Substitutions in an antibody Fv directed at the Gaiavirus HTH binding protein

The starting design is an antibody Fv that sits against helices and adjoining loops of the Gaiavirus HTH binding protein, mainly through its heavy chain (HC), with a smaller share from its light chain (LC). All structures are computed models, and the binding outcomes are predictions drawn from them, not measurements.

Target: MPQFIDDPRWSTENVSKIMQHNGIHSPADLAKAIPISRATLYRAFGTNWSGRATERLVEAIAVRFRVPSYLLVKESPCSAPQPTKRPESGKRNRSGSRGDR

Starting design: VH: EVQLVESGGGLVQPGGSLRLSCAASGFTFDDYSMSWVRQAPGKGLEWVSLIIAPLGIIYYADSVKGRFTISRDNSKNTLYLQMNSLRAEDTAVYYCAREANTITANYLDVWGQGTLVTVSS VL: DIQMTQSPSSLSASVGDRVTITCQASQDISTYLNWYQQKPGKAPKLLIYDATKLETGVPSRFSGSGSGTDFTFTISSLQPEDIATYYCQQSYSSTLTFGQGTKVEIK

Folding the sequences together gives this model.
Amino acid sequence: MPQFIDDPRWSTENVSKIMQHNGIHSPADLAKAIPISRATLYRAFGTNWSGRATERLVEAIAVRFRVPSYLLVKESPCSAPQPTKRPESGKRNRSGSRGDR
Amino acid sequence: EVQLVESGGGLVQPGGSLRLSCAASGFTFDDYSMSWVRQAPGKGLEWVSLIIAPLGIIYYADSVKGRFTISRDNSKNTLYLQMNSLRAEDTAVYYCAREANTITANYLDVWGQGTLVTVSS
Amino acid sequence: DIQMTQSPSSLSASVGDRVTITCQASQDISTYLNWYQQKPGKAPKLLIYDATKLETGVPSRFSGSGSGTDFTFTISSLQPEDIATYYCQQSYSSTLTFGQGTKVEIK
Repeated sequence: MPQFIDDPRWSTENVSKIMQHNGIHSPADLAKAIPISRATLYRAFGTNWSGRATERLVEAIAVRFRVPSYLLVKESPCSAPQPTKRPESGKRNRSGSRGDR
Repeated sequence: EVQLVESGGGLVQPGGSLRLSCAASGFTFDDYSMSWVRQAPGKGLEWVSLIIAPLGIIYYADSVKGRFTISRDNSKNTLYLQMNSLRAEDTAVYYCAREANTITANYLDVWGQGTLVTVSS
Repeated sequence: DIQMTQSPSSLSASVGDRVTITCQASQDISTYLNWYQQKPGKAPKLLIYDATKLETGVPSRFSGSGSGTDFTFTISSLQPEDIATYYCQQSYSSTLTFGQGTKVEIK
């Protein structure tokens, strides 16, 4: 999986469709479906299913609703700078991944 | 009354094709994710494919990827399974199933009675 | 894919007995586990969803418990109409999987 360079933005269109379809009208409703606090979800989504998406939240939503992660965010993580050291191109893959954020 | 009725099963030779249909009634078809599940004679249940509302995201079991295609026509309240390159191990009763539309859980709450597909020389 | 392993494969019990079936997932699936009943010659029917919740109209003698990897399905007092094969099914992954089934018979 490519790493996020900065936290991407939510795809408000796709996220809102998924939420509306599942009867989720607010981050408070979403907190009933995934193990994330209301406060964290309100901070992540603002007022219109918008804002910055963290990797943990993207995964939690992707798992719960069985949506590929790339559909939940704008500007696919793979459009980030070329992974400069893919293992098979591999002269310098020793420094590895940036999976911390 | 919520109902799912499968059709299109029959006898086909290996390498052949069949298209299964599932007619839905008694609910707003567009609002529900749908699955195909099969059961070989005397065997357990095997999930085949899922199409997820509202975005139309599709998943397949590894055993059928590249050979089967799930689709839906919401204007006709009908789910389809196009089965190509059929093999003897595809012989089964094929069930159409509706996924419940709830905040907290995914489960198959309504099932049809199934349609038999037999793949035999 | 997430493997679901049921135990036992079959069992016989007397009317009124407590029956227990277990289901083990190959990874943590939280509470995303469902139980279905299939009577001979019929389509499967949902009994329990989200590990512990009874579907509408399901008798209270049926119950489920567990989370993570280990799940239990219980019939508190077996009735003649409970002769069936029971399946667990995970809904954690996009590729759903069923256990192999447990056939329940009356002695």

Numbering is sequential along each chain, and residues without an HC or LC label belong to the target. CDR-H2 lies across Asn14, Lys17, Ile18 and His21 and reaches the nonpolar Val67, Pro68 and Leu71. CDR-H3 hydrogen-bonds to His21 and Arg64. Arg66 forms a salt bridge with HC Glu99 and is flanked by both chains. Each mutant is built on and compared with the incumbent, the best design so far.

1. Swapping in HC N101H and LC Y92W is predicted to weaken binding. In the starting design, HC Asn101 hydrogen-bonds to the His21 backbone and LC Tyr92 rests on Val63. The mutant cannot be placed reliably on the target, and either larger side chain could be responsible.

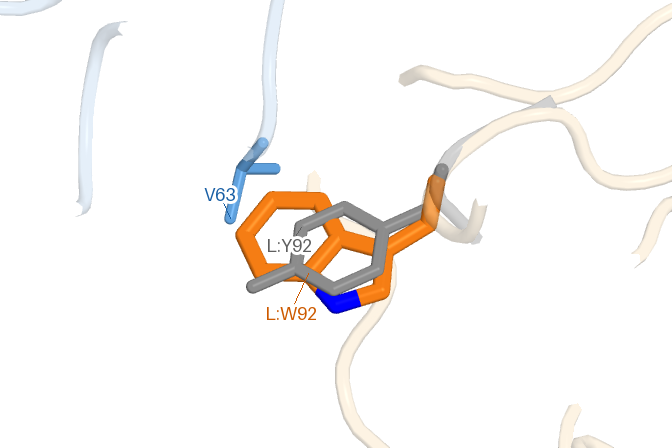
LC Y92W near Val63, overlaid on the incumbent's pose, with the old side chain gray, the new one orange and target residues blue. The close-ups each come from a single predicted structure, whose polar contacts are dashed; the discussion ignores those that don't recur across predictions.

2. For HC Y59S with HC I103L, the predicted result is a large loss of binding. HC Tyr59 lies against Arg66 and hydrogen-bonds to its backbone, which serine is probably too short to do. HC Ile103 contacts Gly23, Ile24 and Ala33, so its altered branching may also matter. No dependable complex emerges.

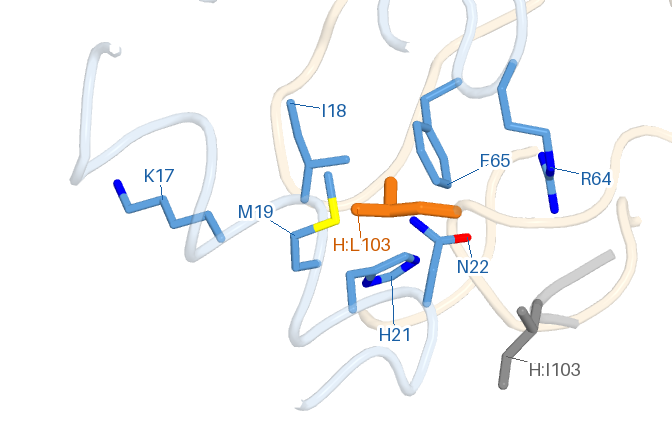
HC I103L on the incumbent's pose, with target residues including His21, Asn22 and Arg64.

3. LC Y92Q and LC S94K, when placed in the incumbent, shift predicted binding sharply downward. The original residues touch Val63 and Arg66, respectively, while the mutant's placement is uncertain. Losing an aromatic ring beside valine and adding positive charge beside arginine are both plausible costs.

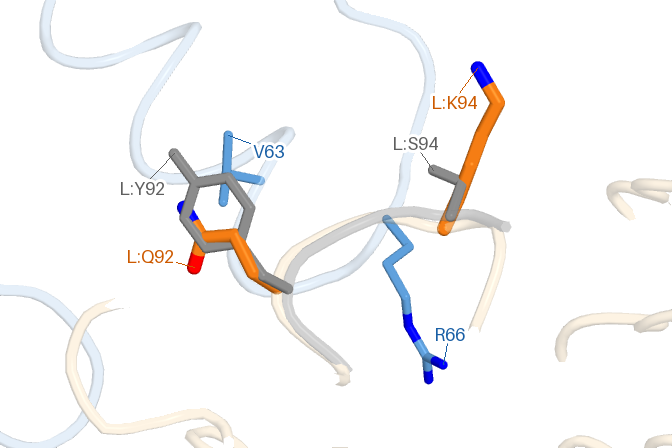
LC Y92Q and LC S94K near Val63 and Arg66, on the incumbent's pose.

4. In this model, HC P54N with HC I57L appears to leave the Fv far worse at binding. HC Pro54 sits against Lys17 and His21, and HC Ile57 covers Val67, Pro68 and Leu71. The mutant has no well-defined position, perhaps because CDR-H2 depends on proline's rigidity or isoleucine's shape.

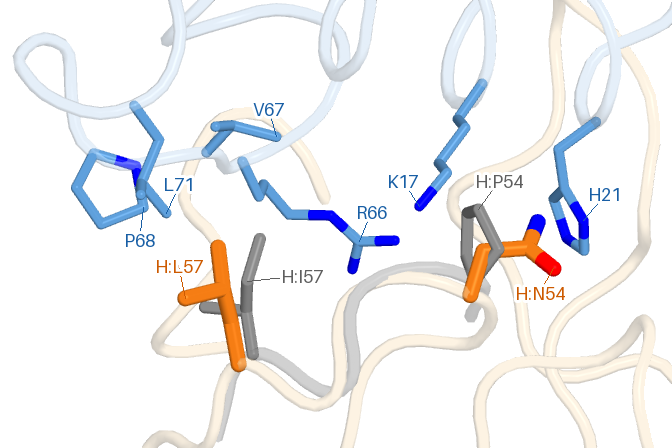
HC P54N and HC I57L on the incumbent's pose, with Lys17, His21, Val67, Pro68 and Leu71.

5. Swapping in HC N101D is expected to make a much weaker binder. Aspartate lacks the amide hydrogens of asparagine, so it may be unable to keep the hydrogen bond to the His21 backbone. The modeled complex is too uncertain to confirm this.

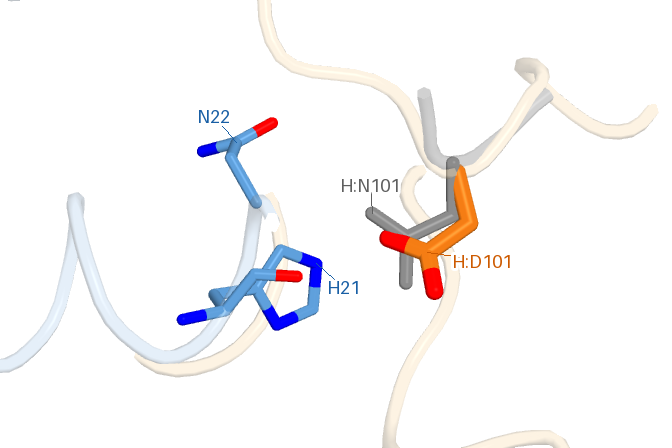
HC N101D beside His21 and Asn22, on the incumbent's pose.

6. For LC L96A, computed binding falls far below the incumbent's. LC Leu96 only grazes Arg66, and the mutant finds no clear placement, so direct contacts do not explain the loss. The leucine may instead support neighboring loops where the chains meet.

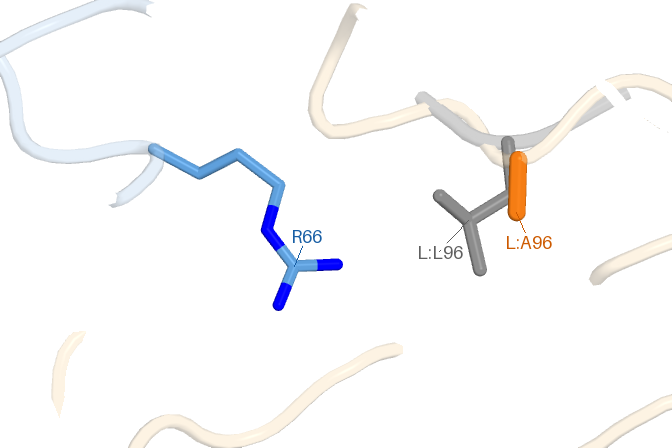
LC L96A near Arg66, on the incumbent's pose.

7. HC T104V and LC Y32L, placed in the incumbent, shift predicted binding unfavorably. HC Thr104 brushes Lys32 and Arg64, and LC Tyr32 lies against Arg64. Removing the threonine hydroxyl or the aromatic face could be costly, but the mutant's contacts are unresolved.

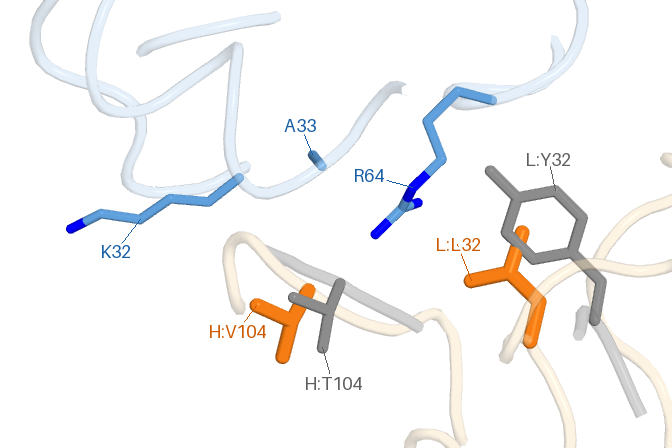
HC T104V and LC Y32L with Lys32, Ala33 and Arg64.

8. In this model, HC I103T with LC S91G appears to impair binding. Threonine brings a hydroxyl to where HC Ile103 meets the nonpolar Ile24 and Ala33. LC Ser91 has no persistent target contact, though glycine could loosen its loop. Neither effect is isolated, and the mutant's placement is unreliable.

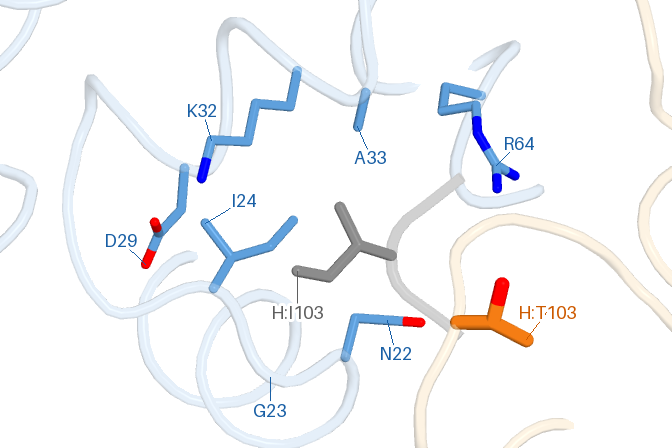
HC I103T with target residues including Gly23, Ile24, Ala33 and Arg64.

9. Swapping in HC Y59M and LC L96Q is predicted to weaken binding greatly. Methionine has no hydroxyl to offer the Arg66 backbone, and glutamine makes the marginal contact at LC position 96 polar. No trustworthy complex results, as with the earlier substitutions at both positions.

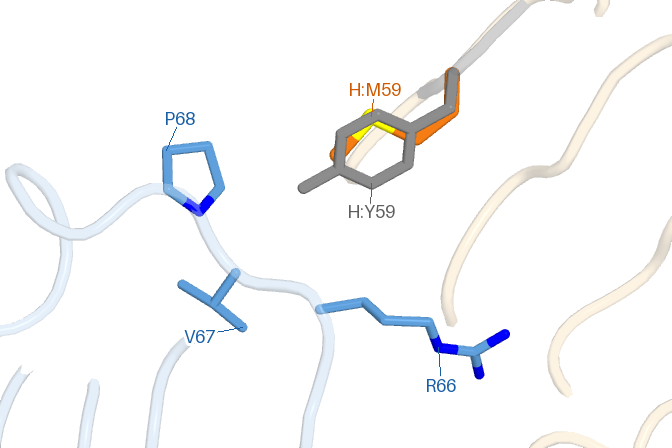
HC Y59M near Arg66, Val67 and Pro68, on the incumbent's pose.

10. For HC I103A, the predicted result is a gain in binding over the incumbent. Alanine keeps the Ile24 contact and the hydrogen bond from its own backbone to Arg64, but gives up Gly23 and Ala33. The Fv shifts, and HC Thr104 now meets Ala33. A small side chain may let CDR-H3 settle more comfortably. This mutant becomes the incumbent.

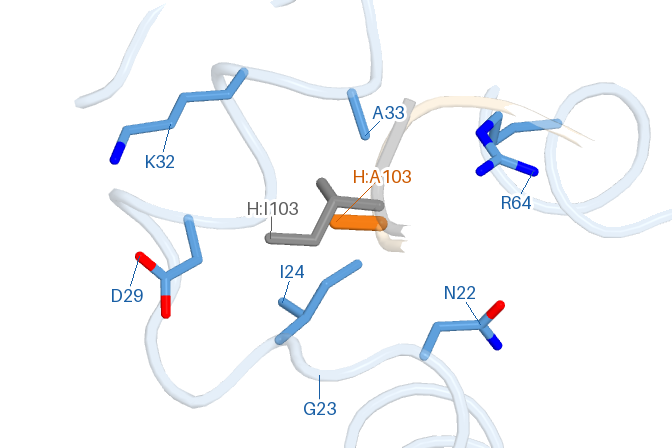
HC I103A with target residues including Gly23, Ile24, Ala33 and Arg64.

11. HC P54S and HC A103F, placed in the incumbent, lower predicted binding. Serine retains Ile18 and His21 but loses Lys17. Phenylalanine adds contacts with Asn22, Asp29, Lys32 and Ala33, yet the Fv moves, HC Asn101 loses its bond to the His21 backbone, and HC Thr104 leaves Ala33. The added surface apparently does not offset the disruption from the pair.

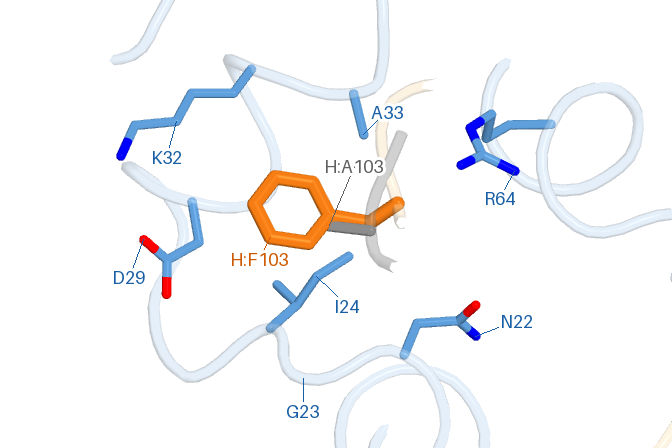
HC A103F with target residues including Asn22, Ile24, Asp29, Lys32 and Ala33.

12. In this model, HC I57W appears to leave the Fv far worse at binding. Isoleucine fits against Val67, Pro68 and Leu71, whereas the tryptophan mutant cannot be positioned with any certainty. The indole is probably too bulky for this nonpolar patch.

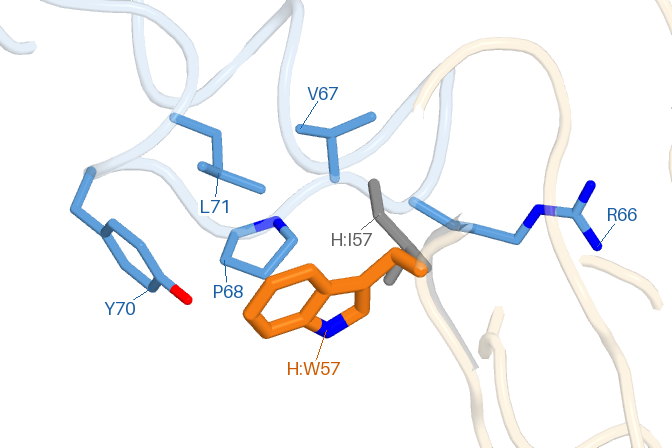
HC I57W on the incumbent's pose, near Arg66, Val67, Pro68, Tyr70 and Leu71.

13. Swapping in HC A53V and HC N106D is predicted to make a much stronger binder. Where HC Asn106 hydrogen-bonds to Arg64 and touches Arg66, aspartate forms salt bridges with both. Valine turns a glancing contact with His21 into a firm one. As the Fv shifts, HC Ile57 leaves Val67 and Leu71, and HC Asn101 loses its bond to the His21 backbone. Charge pairing and closer packing may both contribute, since neither is tested alone. Both substitutions are carried forward.

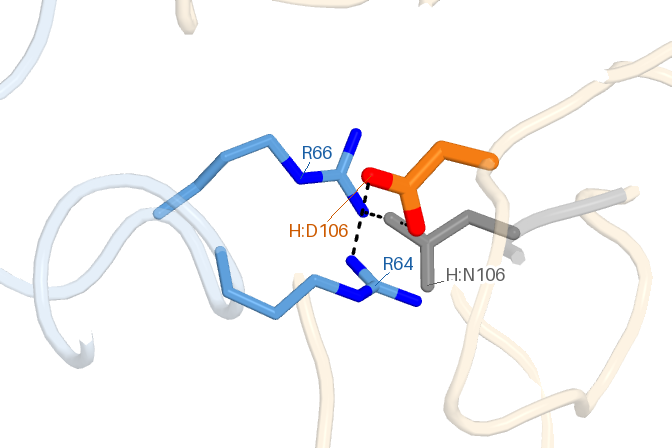
HC N106D with Arg64 and Arg66.

14. For HC L55Q with HC D106Q, the computed result is a large loss of binding. Neutral glutamine cannot keep the salt bridges to Arg64 and Arg66, and a polar side chain replaces the leucine lying on Asn14, Lys17 and Ile18. Either change could explain why no convincing complex emerges.

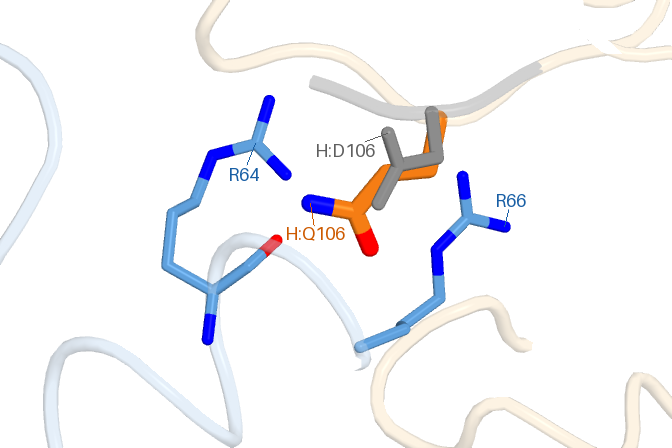
HC D106Q near Arg64 and Arg66, on the incumbent's pose.

15. HC I57V and LC Y32K, placed in the incumbent, shift predicted binding unfavorably. The Fv moves, and valine touches Val67 as well as Pro68. Lysine makes no lasting contact where tyrosine brushes Ala33 and Arg64. Repulsion from Arg64 is a possible cause, as is valine's smaller nonpolar surface.

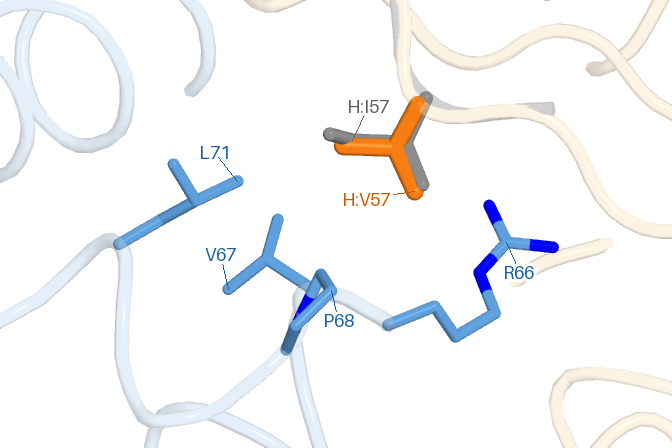
HC I57V with Arg66, Val67, Pro68 and Leu71.

16. In this model, HC I52L with LC Y32Q appears to leave the Fv better at binding. Local contacts change little: leucine still lies against Arg66, and glutamine skims Arg64. Elsewhere, HC Ile57 regains Val67 and Leu71, and HC Asn101 recovers its bond to the His21 backbone, while the HC Asp31 backbone loses its bond to His21. The benefit may therefore be indirect. The pair joins the incumbent.

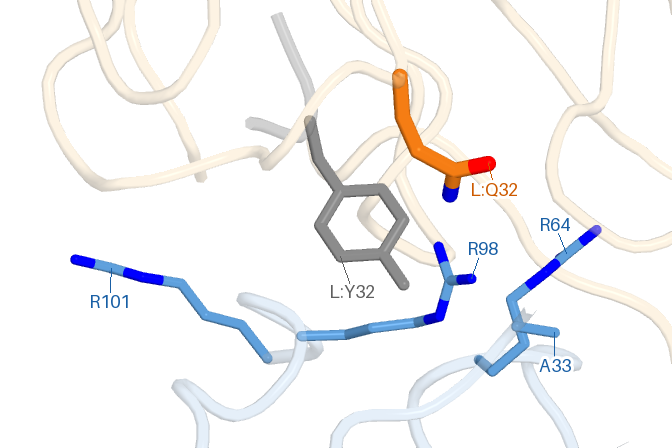
LC Y32Q with Ala33, Arg64, Arg98 and Arg101.

17. Swapping HC N101D into this incumbent is expected to leave binding about the same. Aspartate loses hydrogen bonds to Asn22 and the His21 backbone, but still hydrogen-bonds to His21 and gains a salt bridge with Arg66. These changes seem to balance, and the contrast with mutant 5 suggests that the surrounding design sets this substitution's cost. The incumbent keeps asparagine.

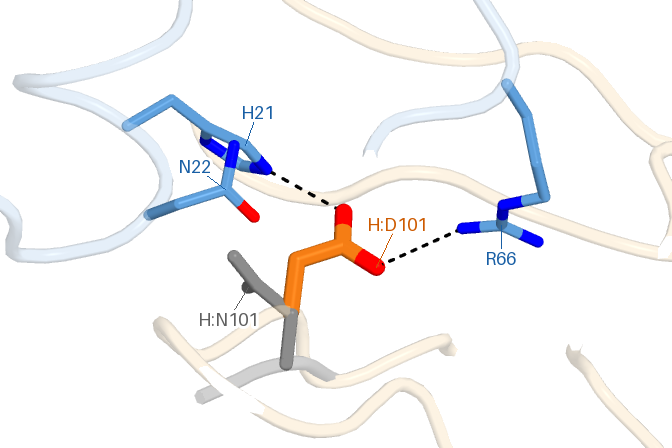
HC N101D with His21, Asn22 and Arg66.

18. For HC L55Y with HC N101Y, predicted binding falls far below the incumbent's. HC Tyr55 adds a hydrogen bond to Asn14 and contact with Lys17, while HC Tyr101 still bonds to His21 but only touches Asn22. The Fv shifts, separating HC Pro54 from Ile18, HC Ile57 from Leu71 and HC Ala103 from Ile24. One or both rings may pry these nonpolar contacts apart.

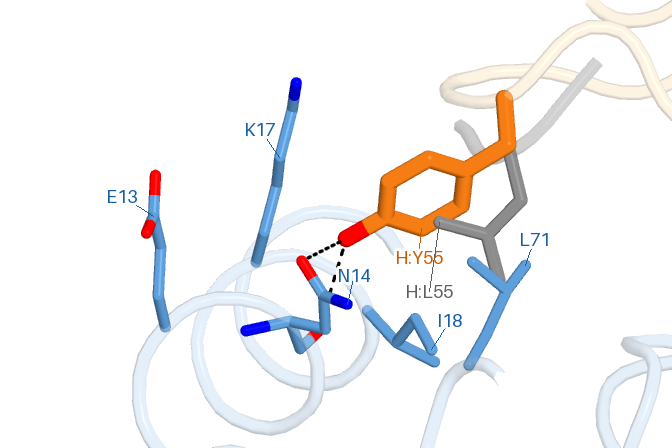
HC L55Y with Glu13, Asn14, Lys17, Ile18 and Leu71, the incumbent overlaid on the mutant's pose.

The best design is mutant 16, which carries HC I52L, HC A53V, HC I103A, HC N106D and LC Y32Q. It is predicted to bind far better than the starting design, and its interface is modeled with confidence.

Final design: VH: EVQLVESGGGLVQPGGSLRLSCAASGFTFDDYSMSWVRQAPGKGLEWVSLILVPLGIIYYADSVKGRFTISRDNSKNTLYLQMNSLRAEDTAVYYCAREANTATADYLDVWGQGTLVTVSS VL: DIQMTQSPSSLSASVGDRVTITCQASQDISTQLNWYQQKPGKAPKLLIYDATKLETGVPSRFSGSGSGTDFTFTISSLQPEDIATYYCQQSYSSTLTFGQGTKVEIK

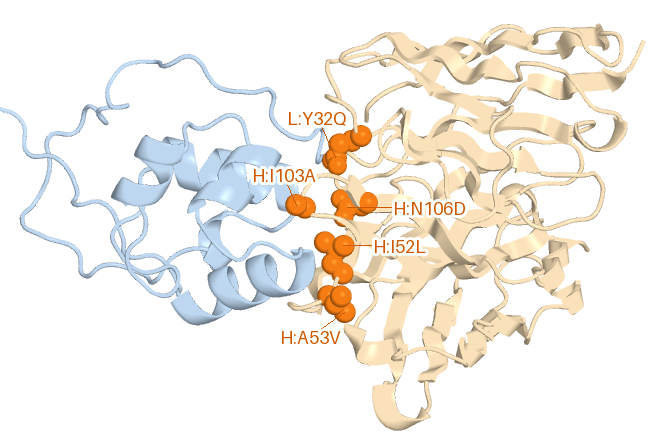
The final complex, with the target pale blue, the Fv pale orange and side chains that differ from the start as orange spheres.

The predictions favor a binder that meets Arg64 and Arg66 with acidic side chains: HC Asp106 pairs with both and HC Glu99 with Arg66, which HC Leu52 and HC Tyr59 flank. They favor modest nonpolar residues at HC positions 53, 54, 55 and 57, covering Ile18, His21, Val67, Pro68 and Leu71. HC position 101 suits asparagine for hydrogen bonding to His21 and Asn22, with aspartate tolerated in the final design. HC position 103 suits alanine, which touches Ile24 while its backbone bonds to Asn22 and Arg64. LC Tyr92 against Val63 and LC Leu96 are best retained. The predictions disfavor tryptophan at HC position 57. Less certainly, since the evidence comes from paired substitutions, they also disfavor large rings at HC positions 55, 101 and 103, and lysine near the target's arginines.